The most distinctive residue on this target's binding surface is a tyrosine. It is one of only two aromatic residues in the whole protein, and it sits in a loop beside an arginine, at the end of a helix otherwise rich in leucine and glutamate. The target is a DUF3263 domain-containing protein from Nakamurella, and the binder is an antibody Fv, with a heavy chain (HC) and a light chain (LC). Nothing here was measured on a real sample: the structures and the effects on binding are all computed predictions.

Target sequence: MSTTQHRSIRDRMAARRAQQQHRQSLEQELASFATPAERLELELILSRYPDEKTAEVRDILSRQQVQAA

Starting design, HC then LC: VH: QVQLVQSGAEVKKPGSSVKVSCKASGGNFSQEAISWVRQAPGQGLEWMGGIFIIRGYTNYAQKFQGRVTITADESTSTAYMELSSLRSEDTAVYYCARLKLELDLVRKRITNAIDIWGQGTTVTVSS VL: QSALTQPASVSASPGQSITISCTGTSSDIGRRNYVSWYQQHPGKAPKLLIFDVSDLPSGVSHRFSGSKSGNTASLTISGLQAEDEADYYCASRASDARWVFGTGTKVTVL

Predicted complex (target, then binder):
Amino acid sequence: MSTTQHRSIRDRMAARRAQQQHRQSLEQELASFATPAERLELELILSRYPDEKTAEVRDILSRQQVQAA
Amino acid sequence: QVQLVQSGAEVKKPGSSVKVSCKASGGNFSQEAISWVRQAPGQGLEWMGGIFIIRGYTNYAQKFQGRVTITADESTSTAYMELSSLRSEDTAVYYCARLKLELDLVRKRITNAIDIWGQGTTVTVSS
Amino acid sequence: QSALTQPASVSASPGQSITISCTGTSSDIGRRNYVSWYQQHPGKAPKLLIFDVSDLPSGVSHRFSGSKSGNTASLTISGLQAEDEADYYCASRASDARWVFGTGTKVTVL
Repeated sequence: MSTTQHRSIRDRMAARRAQQQHRQSLEQELASFATPAERLELELILSRYPDEKTAEVRDILSRQQVQAA
Repeated sequence: QVQLVQSGAEVKKPGSSVKVSCKASGGNFSQEAISWVRQAPGQGLEWMGGIFIIRGYTNYAQKFQGRVTITADESTSTAYMELSSLRSEDTAVYYCARLKLELDLVRKRITNAIDIWGQGTTVTVSS
Repeated sequence: QSALTQPASVSASPGQSITISCTGTSSDIGRRNYVSWYQQHPGKAPKLLIFDVSDLPSGVSHRFSGSKSGNTASLTISGLQAEDEADYYCASRASDARWVFGTGTKVTVL
């Protein structure tokens, strides 16, 4: 079943690439919320969700604040 | 589904104030954001400002800064817009509307739209 | 903050397609993807047709579609019907967390 094994490897590589592109797109979108008013809106959005579900978003925002400081 | 019902029409004299109410139902009011938009006769839509209920945080259009006050009462699920120092050019229909501002965790995107509108409140300012 | 620029009016016959433009700046359209379109019949509140440039709310006909290129967003109405006769407004979430509406377009079905 060599063909099936090759498809599985390609599928996993494609999934990793897609996840990286989604992360990069999310980083760019979050960076566009640059003003204090826009940052407050993000905080209000995040407050609607459990911390576990928003860890990636909070991580990105934290790193962006450090770089801007 | 959120529904927004506004107070009735008002006739005001120049220099007075008007306070329009917007009662929400069918959602979690404390987690909503409410925008106010007006439309003068024969004219387009004009954003006035909005409020994020949970923090009472307001943001106003520069044109209305100093004249508009947007508030909310969580106990009655009602938002308010007060416009002071009225002039004849403030004659308009005043709408409240929900700002849908959400995180789509699957698509990893922010959704941003004024989506649900009240029926409007006609305010006439005449001498 | 200036209103987004739309044509004052557009006309077409039933079954035809029309496109309404909405032009702003990089700070209100070009930089971000928060463009909405609204339909308003006389005496009625606006109704959301399109959000986030091209997304349709549940219950809105797929005859409506949206796109953006540079500082210009576009609404396309395909298969024009009599009930599409209304005013249409674009709106954007500007970079300073404010909303800006377009000047409005009256669509007439001939």

Residues are numbered sequentially along each chain as shown. The tyrosine is Y49 and its arginine neighbor is R48. In the starting model, HC L103 and L105 of CDR-H3 packed against Y49, while HC L101 lay on target E41 and I45. HC F52 and R55 of CDR-H2 covered L44. At the other end of the site, HC I110 and LC Y34 met E29 and F33. Around this greasy core the target was strongly acidic, and the binder answered with basic side chains: HC K108 paired with E56, LC R32 with E38 and LC R93 with E41.

The first mutant carried the HC swap E102->S, in CDR-H3. E102 had only grazed target I45, R48 and Y49. Predicted affinity was essentially unchanged, and the lead stayed as it was. S102 made the same glancing contacts, while elsewhere LC R32 gained a hydrogen bond to the backbone of S32 and the backbone of LC D96 gained one to E38. The old glutamate was probably contributing little, since losing its charge cost nothing visible.

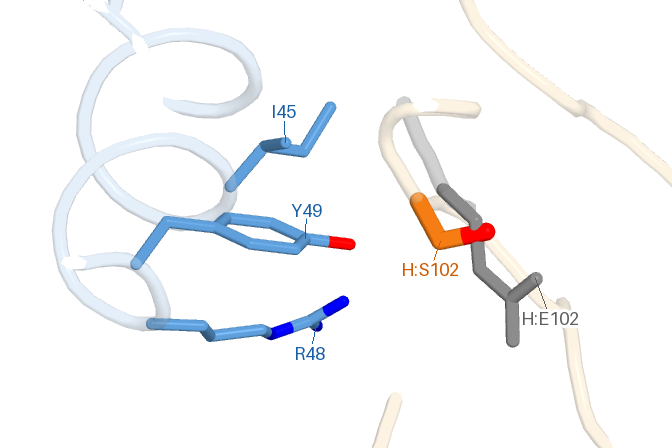
Close-up of HC E102->S with target residues I45, R48 and Y49; the old side chain is gray, the new one orange and the target's residues blue. The close-ups each come from a single predicted structure, whose polar contacts are dashed; only those that persist from model to model count as bonds in the text.

Next came HC Y57->Q, in CDR-H2, where the tyrosine had rested on target L40. The mutant ranked about level with the current lead, which was kept. Q57 still lay against L40, so an aromatic ring was probably not essential for covering that leucine.

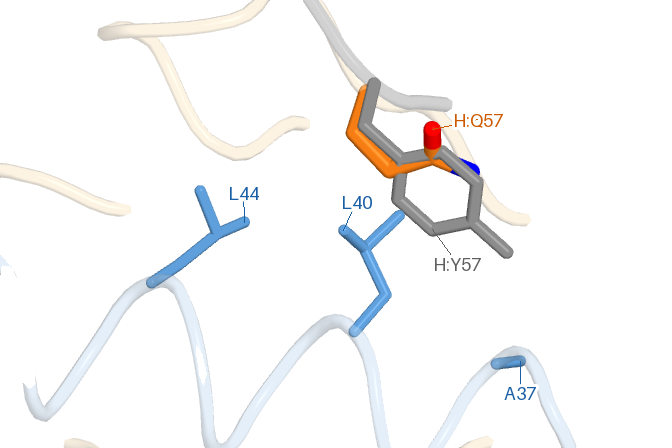
Close-up of HC Y57->Q with target residues A37, L40 and L44.

The HC swap Q31->Y changed a CDR-H1 residue whose backbone had hydrogen-bonded to target R48. Computed binding barely moved, and the swap was not carried forward. Y31 kept that bond, and the backbone of LC A97 gained one to E38. Because the R48 contact came from the backbone, it could plausibly survive a change of side chain.

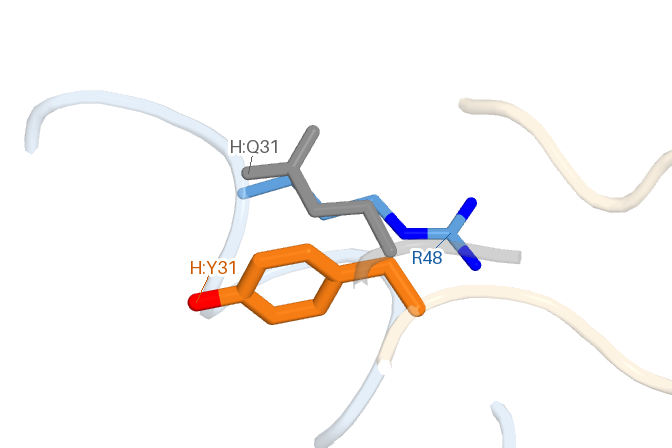
Close-up of HC Q31->Y with target residue R48.

Two HC swaps were then made together: Y57->V in CDR-H2 and L105->I in CDR-H3. Y57 had covered target L40, and L105 had packed on Y49 and K53. The pair was predicted to leave the complex about as stable as before, and the lead did not change. V57 still covered L40, I105 kept K53 but no longer packed on Y49, and HC K108 picked up contact with H22. Both new residues were still greasy, which may be why little changed, though the pair cannot show what either did alone.

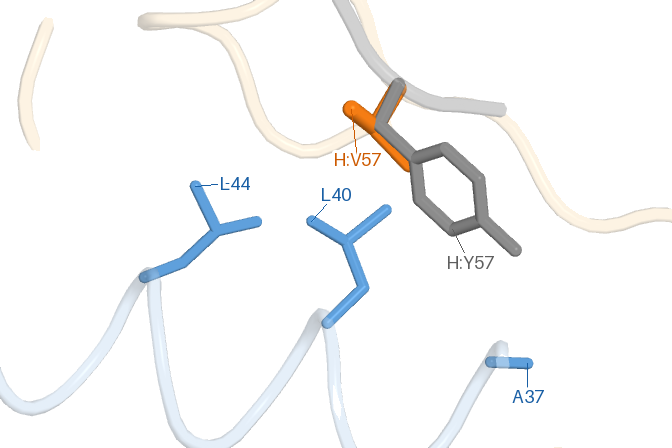
Close-up of HC Y57->V, from the mutant that also carried L105->I, with target residues A37, L40 and L44.

HC R55->E reversed a charge in CDR-H2, at a residue that had lain along target L44. The mutant was neither a better nor a poorer predicted binder, so the current lead remained. E55 stayed on L44 and added a hydrogen bond to S47 and a salt bridge with R48, while HC L105 lost its packing on Y49. The new charge pairing was chemically sensible, but it may have been offset by that loss.

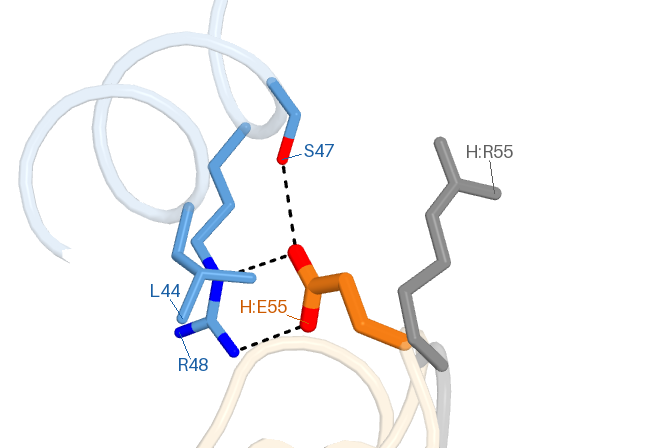
Close-up of HC R55->E with target residues L44, S47 and R48, the old binder laid onto the new pose.

In the light chain, S95->L changed a CDR-L3 residue that had made only slight contact with target T35 and E38. The outcome was again roughly even, and the lead was retained. L95 touched S32 and E38 just as lightly. Elsewhere HC K108 reached H22, and LC D96 packed on T35 and gained a backbone hydrogen bond to E38. The larger greasy side chain apparently found little surface of its own to cover.

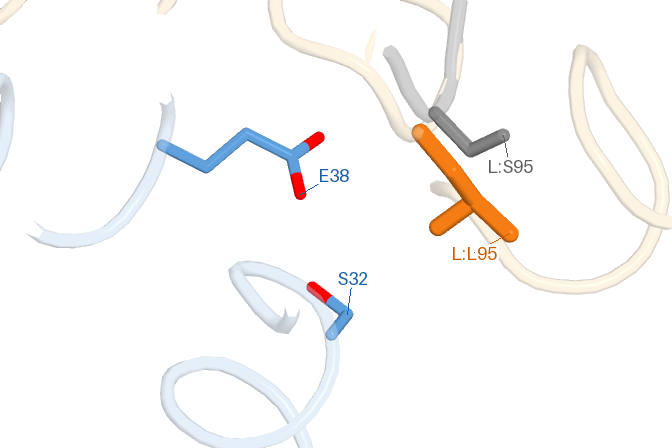
Close-up of LC S95->L with target residues S32 and E38.

The next mutant paired HC I110->W, in CDR-H3, with LC A97->R, in CDR-L3. I110 had packed on target E29 and F33 and bonded to E29 through its backbone; A97 had brushed A37, E38 and E41. This double mutant ranked worse by prediction and was set aside. The model could not place it reliably, so there were no new contacts to read. Both swaps added bulk, which may have been hard to fit, but nothing here separates the blame.

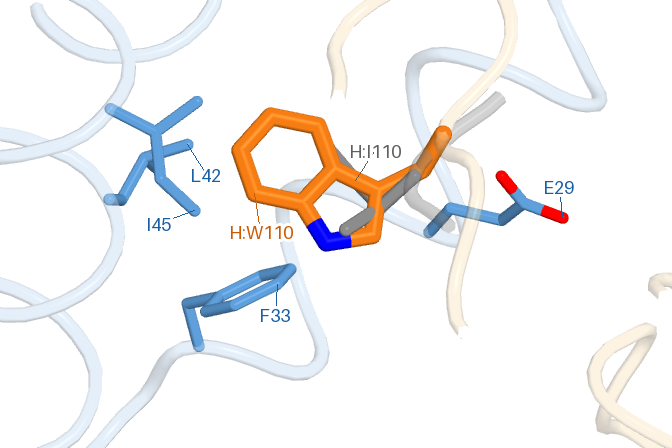
Close-up of HC I110->W, from the mutant that also carried LC A97->R, with target residues E29, F33, L42 and I45.

LC D96->F replaced an acidic residue of CDR-L3 that had sat lightly against target T35 and E38. Predicted affinity held steady, and the lead was unchanged. F96 packed on T35 and gained a backbone hydrogen bond to E38, and LC R32 bonded to the backbone of S32, but HC L105 lost Y49. These gains and that loss may have roughly cancelled.

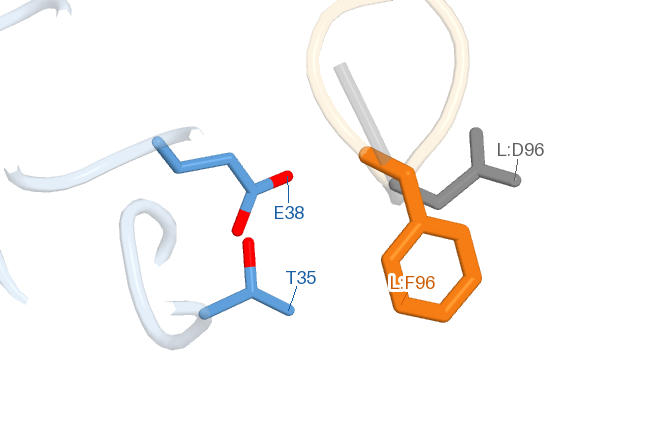
Close-up of LC D96->F with target residues T35 and E38.

HC Y57->L returned to the CDR-H2 residue lying on target L40. Computed binding stayed about where it was, and the swap was not kept. L57 covered L40 as well. With glutamine and leucine both tolerated singly, and valine tolerated alongside a second swap, this position probably asked only for some side chain over L40.

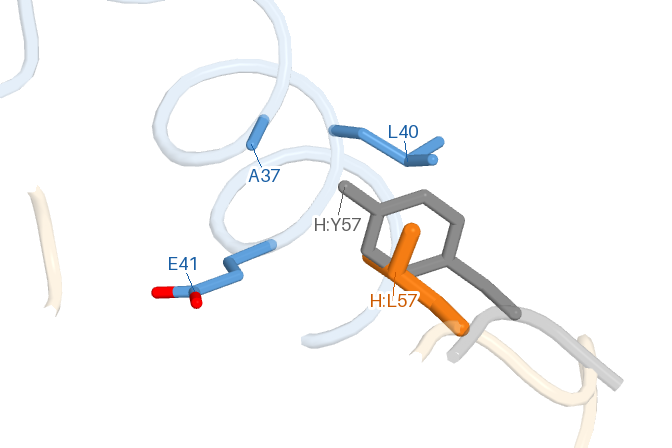
Close-up of HC Y57->L with target residues A37, L40 and E41.

HC L103->T altered a CDR-H3 leucine that had packed on target Y49 and V57 and hydrogen-bonded to Y49 through its backbone. The swap was predicted to destabilize the complex, and the lead stood. No dependable placement emerged, so the new contacts are unknown. Threonine is smaller and more polar than leucine, and probably a weaker partner for that greasy patch.

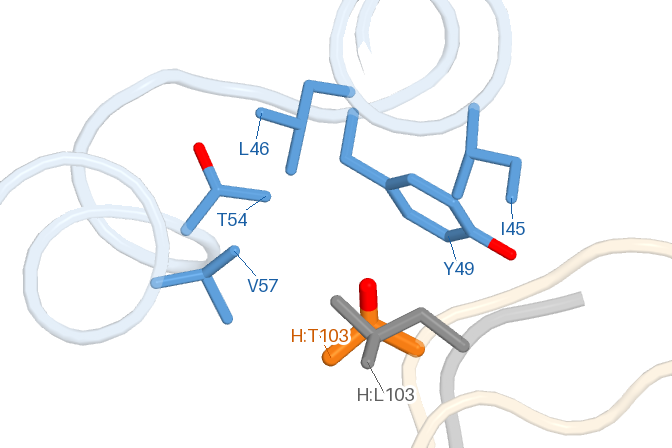
Close-up of HC L103->T with target residues I45, L46, Y49, T54 and V57.

LC D96->G went back to the CDR-L3 aspartate near target T35 and E38, this time removing the side chain altogether. The mutant was a better predicted binder and became the current lead. The backbone of G96 hydrogen-bonded to E38, and LC R32 bonded to the backbone of S32. Taking a negative charge away from E38 may have helped, but phenylalanine had done the same and gained the same two bonds without a better rank. The contacts therefore do not fully explain the improvement.

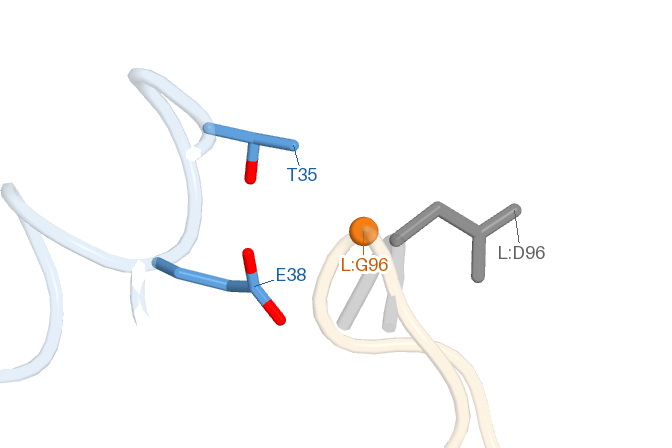
Close-up of LC D96->G with target residues T35 and E38.

On that new lead, HC E102->D shortened the acidic CDR-H3 side chain that had only skimmed target I45, R48 and Y49. Predicted affinity rose, and D102 was carried forward alongside G96. D102 formed a salt bridge with R48 and a hydrogen bond to Y49. The likely reason is that the shorter acid could engage its basic neighbor, which the glutamate had not done in the model.

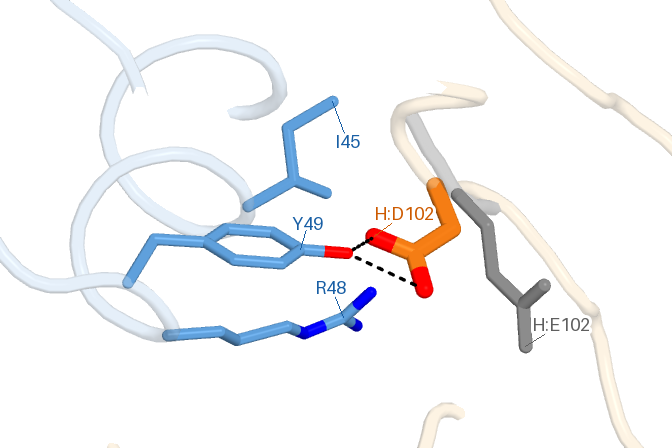
Close-up of HC E102->D with target residues I45, R48 and Y49.

Two HC swaps followed together: F52->I in CDR-H2 and N112->R in CDR-H3. F52 had packed on target E41 and L44, while N112 had scarcely met F33. The pair was predicted to destabilize the complex strongly, and the lead was kept. I52 packed on L40 and E41 but not L44; R112 packed on F33 and made a salt bridge with E41. HC R55 also paired with E43 but left L44, HC K108 gained L26, and HC I110 gained I45. HC L103 lost I45, and LC R32 lost its bond to S32. The swaps may have disturbed the greasy packing, but this mutant could not say which one did the harm.

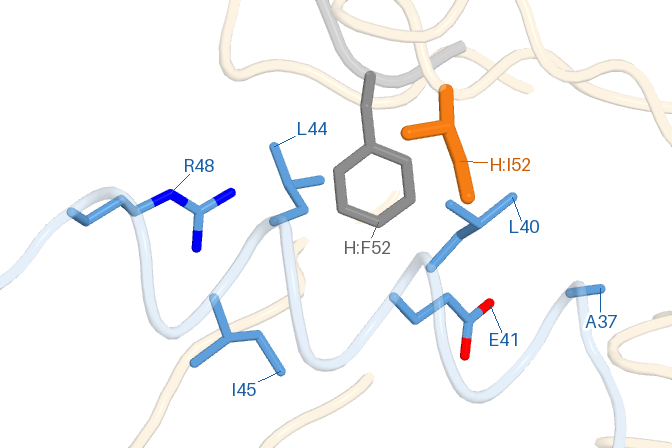
Close-up of HC F52->I, from the mutant that also carried N112->R, with target residues A37, L40, E41, L44, I45 and R48.

Another HC pair, L105->F and K108->R, changed two CDR-H3 residues: L105 had packed on target Y49, and K108 had held a salt bridge with E56. The double mutant ranked better by prediction, and both swaps joined the lead. F105 covered Y49, K53 and T54. R108 kept the E56 salt bridge, hydrogen-bonded to Q19 and packed on H22. A larger aromatic side chain and a second basic one plausibly both suited their surroundings, but their shares cannot be separated.

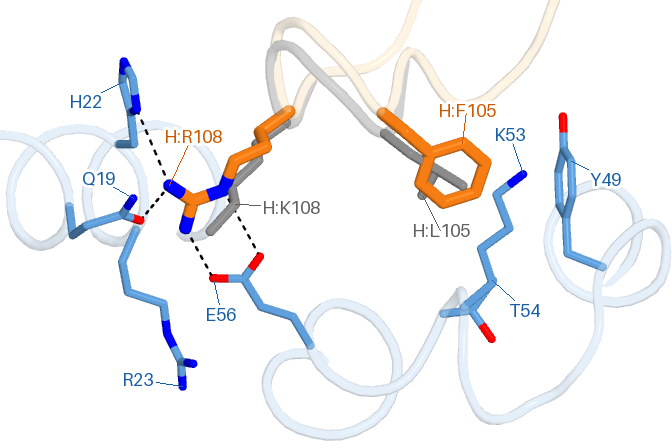
Close-up of HC L105->F and K108->R with target residues Q19, H22, R23, Y49, K53, T54 and E56.

HC N112->R was then tried alone, at the CDR-H3 asparagine lying close to target F33. It was a far poorer predicted binder, and the lead held. R112 packed on F33 and E41 and made a salt bridge with E41. HC F52 and R55 gained L40 and HC L103 gained V57, but R55 lost L44, and both D102 and L103 lost their packing on Y49. One added salt bridge probably did not repay a large, charged side chain that came with disturbed packing nearby. This swap was enough by itself for a severe predicted loss, leaving the effect of F52->I unknown.

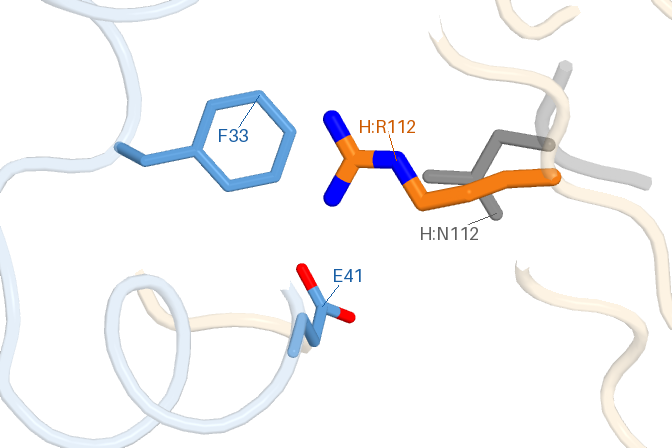
Close-up of HC N112->R with target residues F33 and E41.

LC R32->L removed a CDR-L1 arginine that had paired with target E38 and hydrogen-bonded to the backbone of S32. The complex was predicted to be neither more nor less stable, and R32 was retained. L32 packed on S32 instead, HC Q31 packed on R48, and the backbone of LC A97 bonded to E38. Those gains may have made up for the lost charge pairing, which evidently was not indispensable in the model.

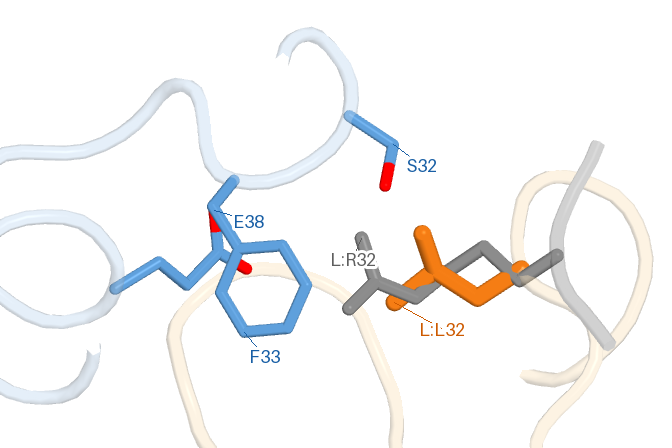
Close-up of LC R32->L with target residues S32, F33 and E38.

LC R31->Y changed the neighboring CDR-L1 residue, which had no steady target contact in the current lead. Its predicted rank was nearly identical, and the swap was not adopted. Y31 hydrogen-bonded to E38 and packed on it. HC Q31 and D102 packed on R48 and HC L103 on V57, while LC R32 lost its bond to S32. The extra contacts brought no visible predicted benefit, and the model does not show why.

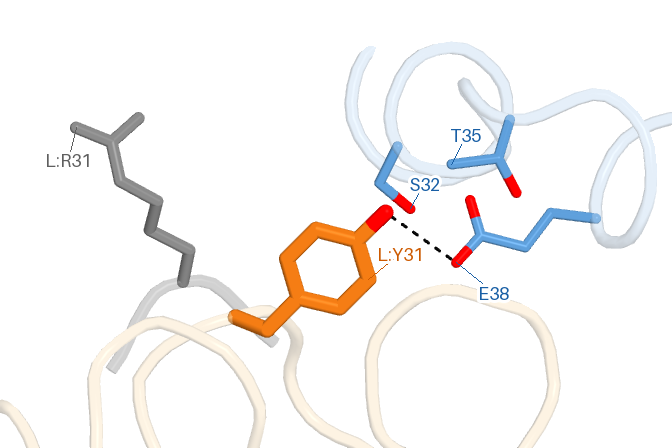
Close-up of LC R31->Y with target residues S32, T35 and E38, the old binder laid onto the new pose.

The overall best was therefore the lead carrying HC E102->D, L105->F and K108->R with LC D96->G. It ranked far better than the starting design by prediction, with moderate confidence in its modelled interface.

Final design, HC then LC: VH: QVQLVQSGAEVKKPGSSVKVSCKASGGNFSQEAISWVRQAPGQGLEWMGGIFIIRGYTNYAQKFQGRVTITADESTSTAYMELSSLRSEDTAVYYCARLKLDLDFVRRRITNAIDIWGQGTTVTVSS VL: QSALTQPASVSASPGQSITISCTGTSSDIGRRNYVSWYQQHPGKAPKLLIFDVSDLPSGVSHRFSGSKSGNTASLTISGLQAEDEADYYCASRASGARWVFGTGTKVTVL

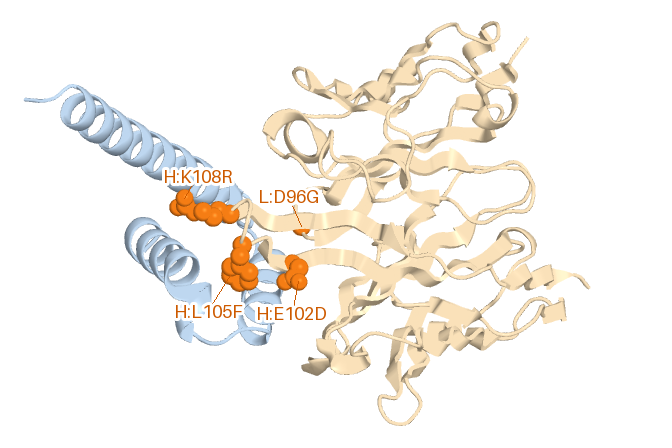
The whole final complex, with the target pale blue, the binder pale orange and the side chains that differ from the start shown as orange spheres.

For this target, the predictions favored a greasy CDR-H3 core with charges matched around it. HC 103 was best left as leucine against Y49 and I45, since threonine was predicted to be worse. HC 102 favored aspartate, placed to meet R48 and Y49; serine and glutamate did less. Phenylalanine at HC 105 and arginine at HC 108 were favored as a pair, covering Y49, K53 and T54 and answering E56. LC 96 favored glycine, for reasons only partly visible.

HC L101, F52 and I110, with LC Y34 and R93, also carried much of the modelled contact. None was tested by a swap of its own, so keeping them is the cautious choice rather than a proven need. HC 57 was forgiving provided L40 stayed covered, and HC 31 and 55, with LC 31, 32 and 95, tolerated the single swaps tried. The clearest thing to avoid was arginine at HC 112, even though it found an acidic partner. Tryptophan at HC 110 together with arginine at LC 97 was also disfavored, with the cause unresolved. On a surface this acidic, a new salt bridge was predicted to help only when the packing around Y49 and L44 stayed intact, and even then not always.